# Editing a minibinder against a HIRAN domain

A phenylalanine on one of the target's helices lends its aromatic ring to this site, in the company of leucines, histidines and a few charged residues. The target is a bacterial HIRAN domain-containing protein, and the binder has 82 residues. All structures and binding outcomes here are computed, not measured.

Target sequence: MAVRAQRLIELHHSPVAGFQYHQGETVWSMLQTGMSLDLVREPDNAFDACAVRVDWQGHKLGYVPRTDNVFTCHLLDHGERVSAKILTLQTGNNPWDRIEIALFLAP

Starting binder: SREEAFEEFMRRFRRIFRWGGSPHSEKLIRRLARLIEQLGIDPEDVMRLFEKAERVFGKDPEELFFTAALQMIKRARARERQ

The predicted pose of the binder on its target:
Amino acid sequence: MAVRAQRLIELHHSPVAGFQYHQGETVWSMLQTGMSLDLVREPDNAFDACAVRVDWQGHKLGYVPRTDNVFTCHLLDHGERVSAKILTLQTGNNPWDRIEIALFLAP
Amino acid sequence: SREEAFEEFMRRFRRIFRWGGSPHSEKLIRRLARLIEQLGIDPEDVMRLFEKAERVFGKDPEELFFTAALQMIKRARARERQ
């Protein structure tokens, strides 16, 4: 096979829950669309056993929303490599609209 | 045609599993369609995966989607290994 690079599989898009409560404002000026994000399982999270934390270079940005995290949670728990990329960044009054990400299954 | 066959598959899928009647199920259907396209899996194999999952887990859309999607991903990766 001439093609050796494996393609990312796009799973879905998501806001980042709680973005206003973590390090997002601290690193805001460094964030750019297209940047990679890490998805980190928190199985011991007291509020949600399916919690999936969103990090940028070690800085916590928030979570994949509880209402939409089950698929990603299970993929990660089954050893799949799920990551994210920044789709949009918006300055505005609504914290929910500040950042949108796309979730990907990596090879 | 491939497009016509895919649309017929989606109509049959919606009918059999009764998805598409709520915002949540419409979201899962869109994600399923994108996954099928990206993975290049035969829609009839997808139908069989969902029917198998339903027999084991019942009609919970989240559990059906996860179980079948995981198998779709595994099959696609197995094909890439030749």

The binder initially meets the target with helices 2 and 4. Each variant edits the running best and is compared with it.

## R to Q at position 31

Would the binder bind better or worse after R to Q at position 31? Much worse, by prediction. In helix 2, R31 hydrogen-bonds to and rests against target H12 and forms a salt bridge with target D68. Neutral glutamine cannot keep that bridge, and no reliable pose emerges. The starting design stays.

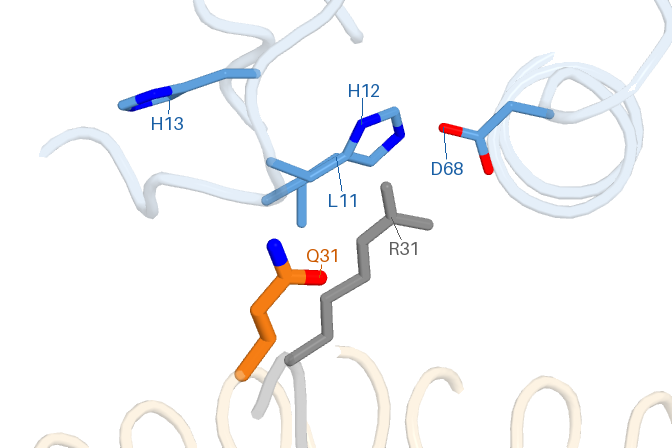
R to Q at position 31, overlaid on the earlier pose near H12 and D68, with the old side chain gray, the new one orange and target residues blue. Throughout, dashed lines are the polar contacts of just the one model drawn; the discussion ignores those that don't recur across predictions.

## R to Q at position 31, L to V at position 35

Would this helix 2 pair hurt the binder's grip? No, it is predicted to improve it. Q31 now lies against target F71, and V35 meets target I9, which L35 only grazed. Binder H24 and L28 gain target V70, and K27 hydrogen-bonds to target T67's backbone, while helix 4 loses some contacts. Since glutamine alone fares badly, the shorter valine seems to let helix 2 settle differently. This becomes the running best.

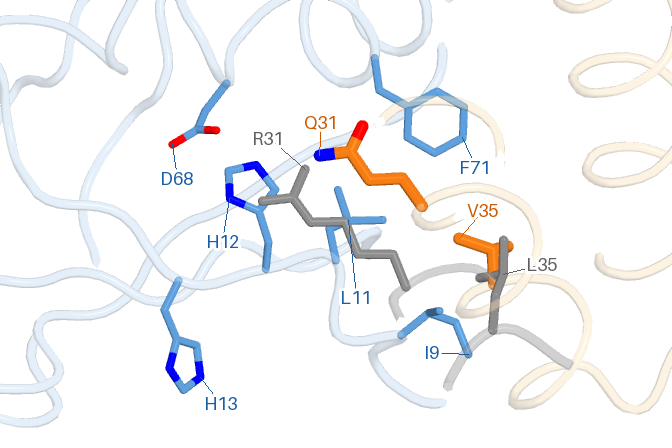
R to Q at position 31 and L to V at position 35, near target I9, H12 and F71.

## R to W at position 77

R to W at position 77 would impair recognition of the target: true? True, and severely, in the prediction. In helix 4, R77 touches target Q6 and makes a backbone hydrogen bond to it. Tryptophan instead lies against target L105, A106 and P107, which apparently cannot replace a flexible, charged side chain. The edit is dropped.

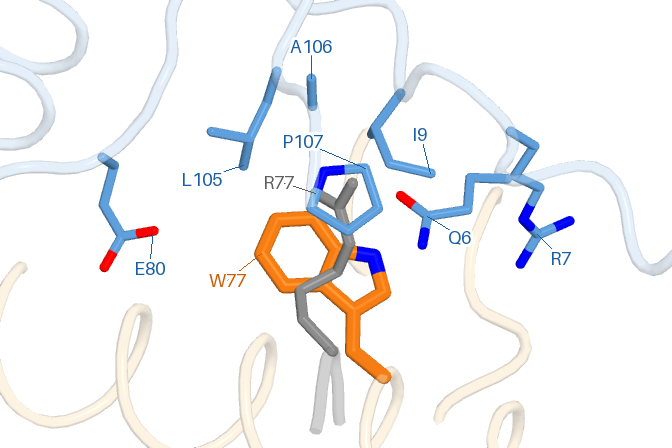
R to W at position 77, near target Q6, L105, A106 and P107.

## I to Y at position 73, R to T at position 77

Do these helix 4 edits tend to improve or spoil binding? They are predicted to spoil it badly. I73 only brushes target L75, E80 and L105, while R77 engages target Q6. The variant has no dependable pose, so tyrosine's bulk and threonine's short reach are both suspects. Neither is kept.

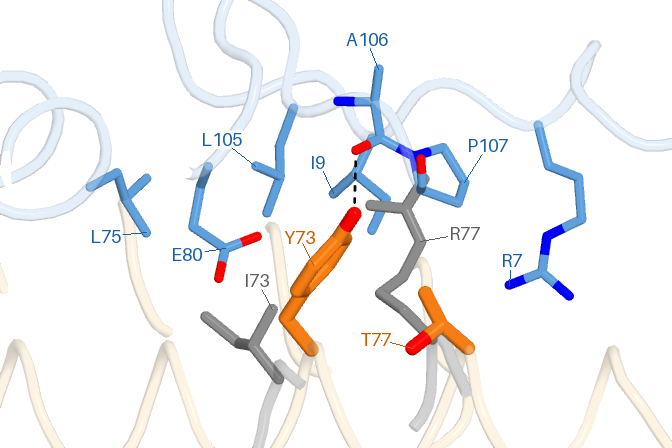
I to Y at position 73 and R to T at position 77, near target L75, E80 and L105.

## L to V at position 39, E to L at position 80

Would binding be better or worse after this pair? Much worse, the prediction says. Valine keeps helix 2's contact with target I9, but in helix 4, leucine gives up binder E80's salt bridge with target R7. Binder L32 also leaves target F71, and R77 loses its hydrogen bond to target Q6. Either edit could be responsible, and both are dropped.

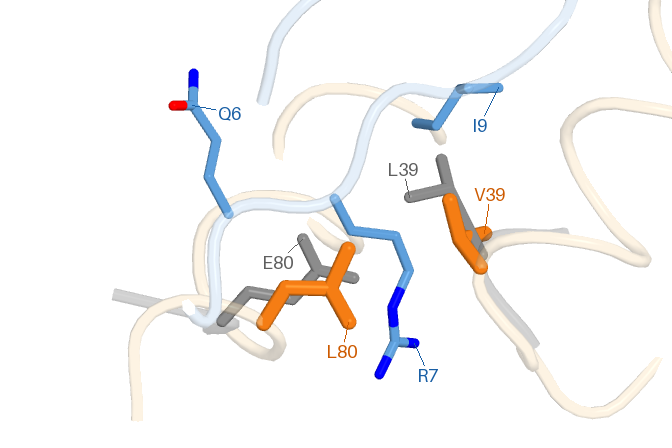
L to V at position 39 and E to L at position 80, near target R7 and I9.

## E to Y at position 62

Would E to Y at position 62 hurt the grip? Yes, it is expected to weaken it. In helix 4, E62 hardly reaches target V70, whereas tyrosine presses against it. However, binder K27 loses its bond to target T67, perhaps outweighing the added contact. Glutamate stays.

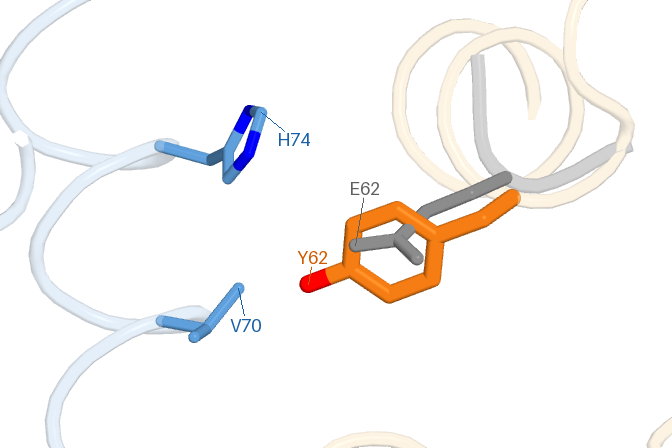
E to Y at position 62, near target V70 and H74.

## Q to G at position 38

Is it true that Q to G at position 38 would impair recognition? No, predicted recognition improves greatly. In helix 2, Q38 touches target I9 and E10 and hydrogen-bonds with target R7 and E10. Glycine merely skims I9, but binder V35 moves from I9 to target L105, Q31 gains target H12, and I73 gains target E80. Removing the side chain may allow a better fit, despite lost polar bonds. This is the new running best.

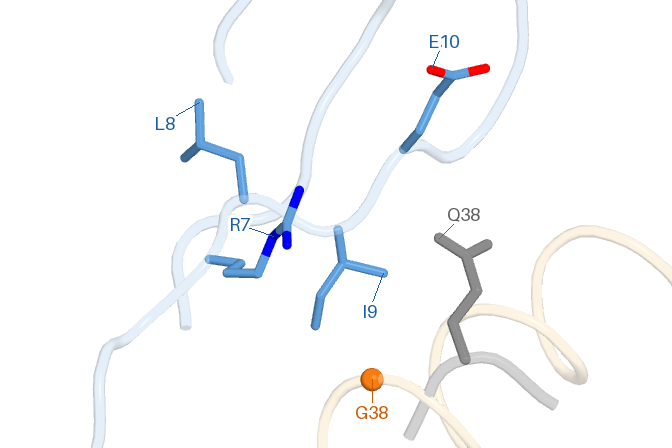
Q to G at position 38, near target R7, I9 and E10.

## F to L at position 66

Does F to L at position 66 tend to improve or spoil binding? It tends to spoil it, by prediction. Both side chains reach from helix 4 to target V70, F71 and H74, but binder L32 loses F71 in the variant. Despite new contacts elsewhere, the broad ring probably fills this patch better. Phenylalanine stays.

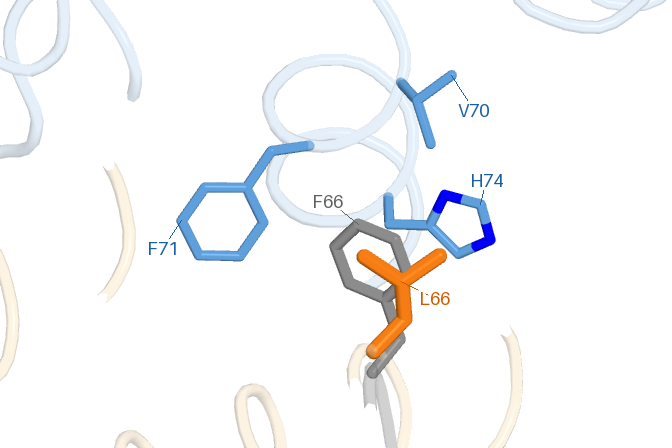
F to L at position 66, near target V70, F71 and H74.

## L to R at position 70, I to L at position 73

Would the binder do better or worse with these helix 4 edits? Far worse, as modelled. Position 70 still touches target H78, and position 73 target E80. Yet binder R34 loses its salt bridge with target E10, and R77 its hydrogen bond to target A106's backbone. Added charge or altered branching might unsettle the fit. Both edits are dropped.

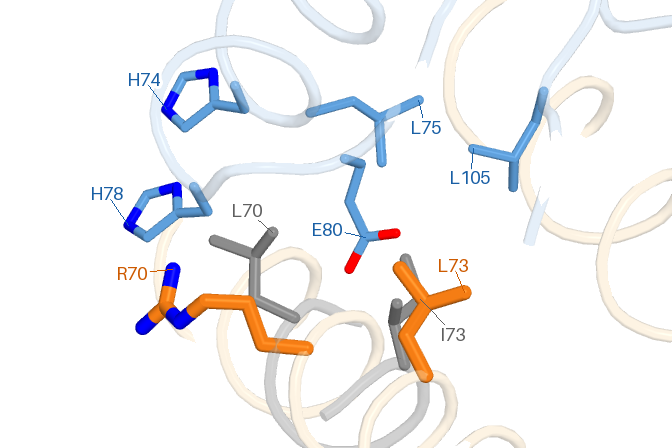
L to R at position 70 and I to L at position 73, near target H78 and E80.

## E to Q at position 63

Would E to Q at position 63 hurt the grip? Yes, a large weakening is predicted. Neither side chain at this helix 4 position holds a target contact. Binder K27 loses its bond to target T67, though the contacts do not reveal why. Glutamate stays.

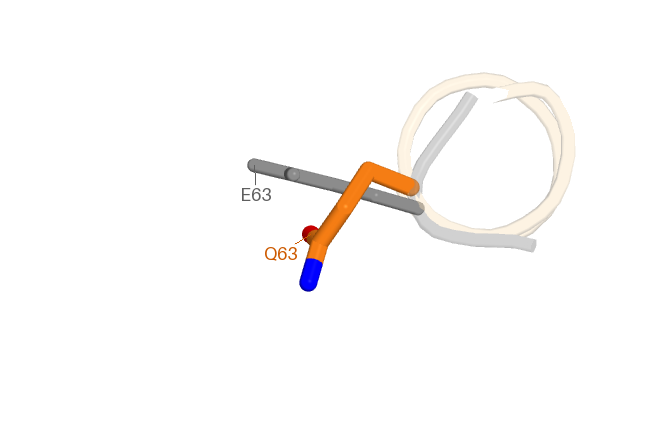
E to Q at position 63, with no target residue close enough to draw.

## L to V at position 32, V to S at position 35

These helix 2 edits would impair recognition: true? True, the modelled loss is large. L32 and V35 both rest on target F71, and V35 also reaches target L105. Shortening one and making the other polar plausibly strips away hydrophobic cover, and no credible pose remains. Neither is kept.

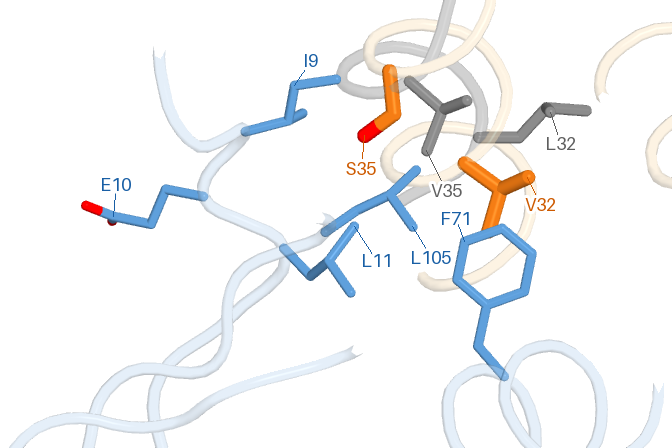
L to V at position 32 and V to S at position 35, overlaid on the earlier pose near target F71 and L105.

## I to L at position 29

Does I to L at position 29 improve or spoil binding? It is expected to spoil it. Neither residue steadily touches the target, but binder L32 comes off target F71. The altered branching may disturb how helix 2 is supported. Isoleucine stays.

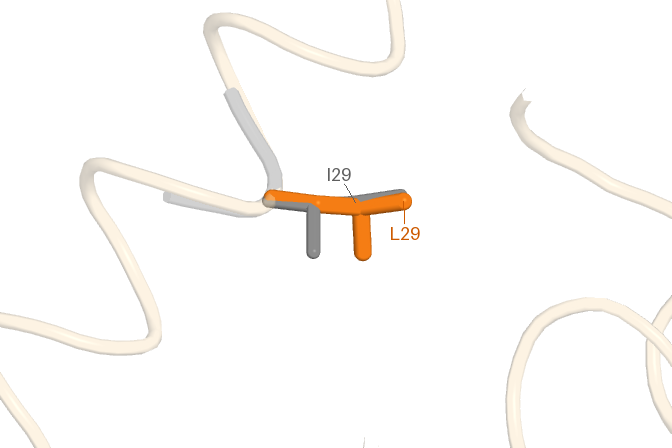
I to L at position 29, with no target residue close enough to draw.

## R to L at position 34, A to L at position 69

Would binding be better or worse after this pair? Much worse, computationally. In helix 2, R34 touches target L11 and holds target E10 by a salt bridge and a hydrogen bond to its backbone; leucine can make neither bond. Position 69, in helix 4, has no steady target contact either way. Binder K27 also loses its bond to target T67. The blame cannot be divided, and both edits go.

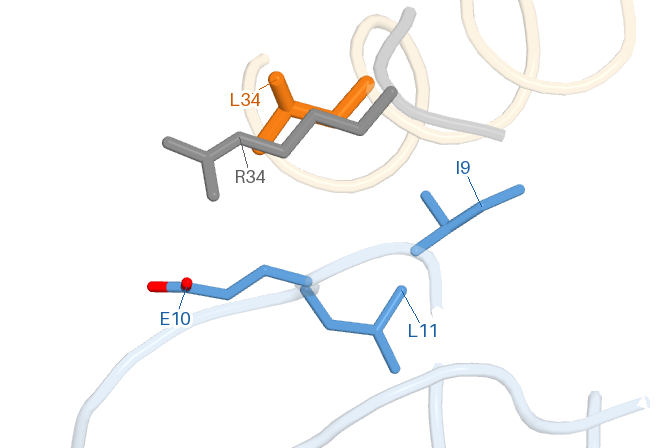
R to L at position 34, near target I9, E10 and L11.

## A to Y at position 69

Would A to Y at position 69 hurt the grip? Yes, sharply, according to the prediction. Unlike alanine, tyrosine reaches target F71, but the binder shifts. Its K27 trades target T67 and D68 for E100, and its L28 leaves F71, although its S25 gains hydrogen bonds. The ring seems too bulky here, so alanine stays.

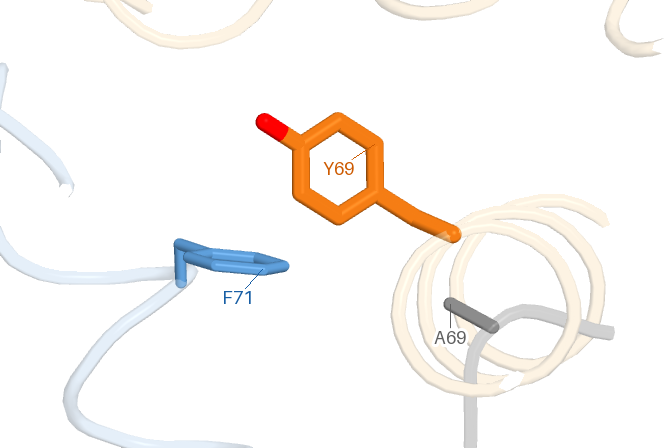
A to Y at position 69, near target F71.

## E to Q at position 62

Is it true that E to Q at position 62 would impair recognition? Yes, and the predicted loss is large. The faint contact with target V70 disappears, binder H24 moves from V70 to target T67, and K27 loses its bond to T67. Tyrosine also removes the charge and loses that bond, so glutamate may help position these residues. It stays.

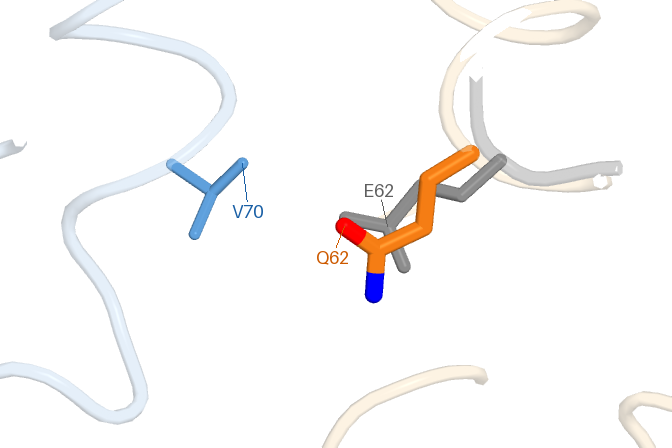
E to Q at position 62, near target V70.

## F to L at position 65

Does F to L at position 65 improve or spoil binding? It is predicted to spoil it greatly. In helix 4, F65 just grazes target F71, and leucine makes no lasting contact. Binder K27 and R34 lose their bonds to target T67 and E10, respectively, suggesting that the ring braces the binding face. Phenylalanine stays.

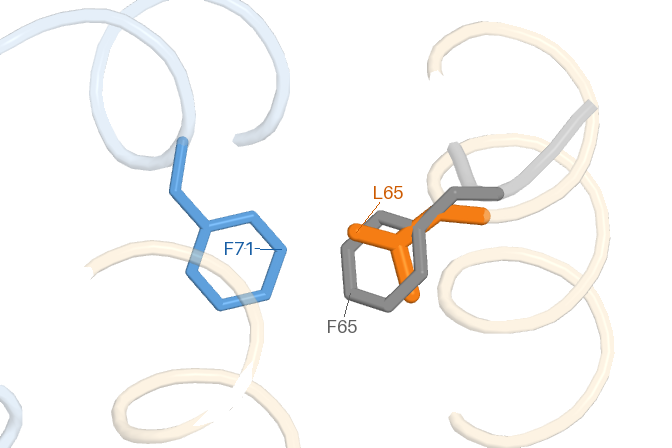
F to L at position 65, near target F71.

## F to I at position 6

Would the binder bind better or worse after F to I at position 6? Better, by prediction. Neither side chain in helix 1 steadily contacts the target. Binder R2 approaches the like-charged target R7, and R34 loses its salt bridge with target E10, so the contacts do not explain the gain. The edit is kept.

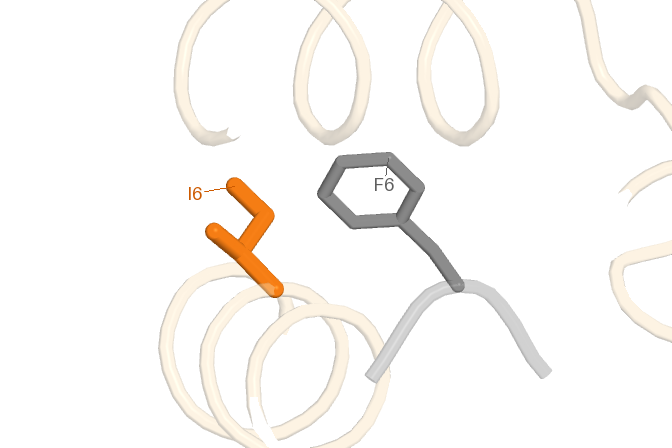
F to I at position 6, with the old binder overlaid on the new pose and no target residue close enough to draw.

## What this target wants

The overall best carries F to I at position 6, R to Q at position 31, L to V at position 35 and Q to G at position 38. It is predicted to bind far better than the start, with a confidently modelled interface.

Final binder: SREEAIEEFMRRFRRIFRWGGSPHSEKLIRQLARVIEGLGIDPEDVMRLFEKAERVFGKDPEELFFTAALQMIKRARARERQ

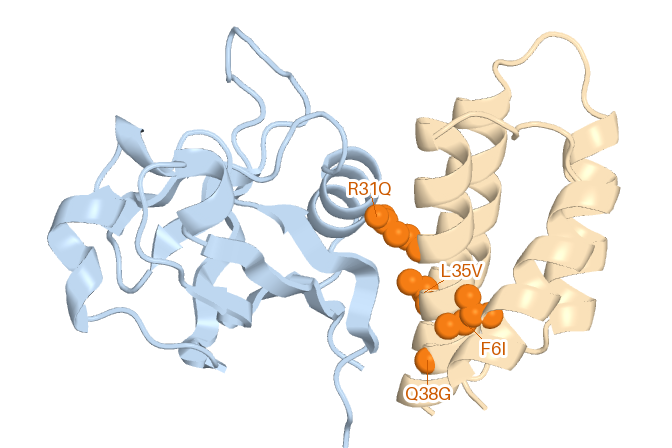
The final complex, with the target pale blue, the binder pale orange and the changed side chains as orange spheres.

The predictions favor a largely hydrophobic cradle for target F71, built from binder L28, Q31, L32, V35, F65 and F66, with aromatic rings at 65 and 66. Binder L39 and L70 add nonpolar contacts with target I9 and H78. Along helix 2, they favor compact residues at 35 and 38, and glutamine at 31 only alongside valine at 35.

Around that core, they favor long, charged side chains: binder K27 for target D68 and the T67 backbone, E37 for target R7, and R77 for target E80 and the A106 and P107 backbones.

They disfavor added bulk at binder position 69, tryptophan at 77, and removal of the negative charge at 62 or 63. Every variant that gives up the bond from binder K27 to target T67, or the contact from binder L32 to target F71, is predicted to bind worse, even when it gains contacts elsewhere.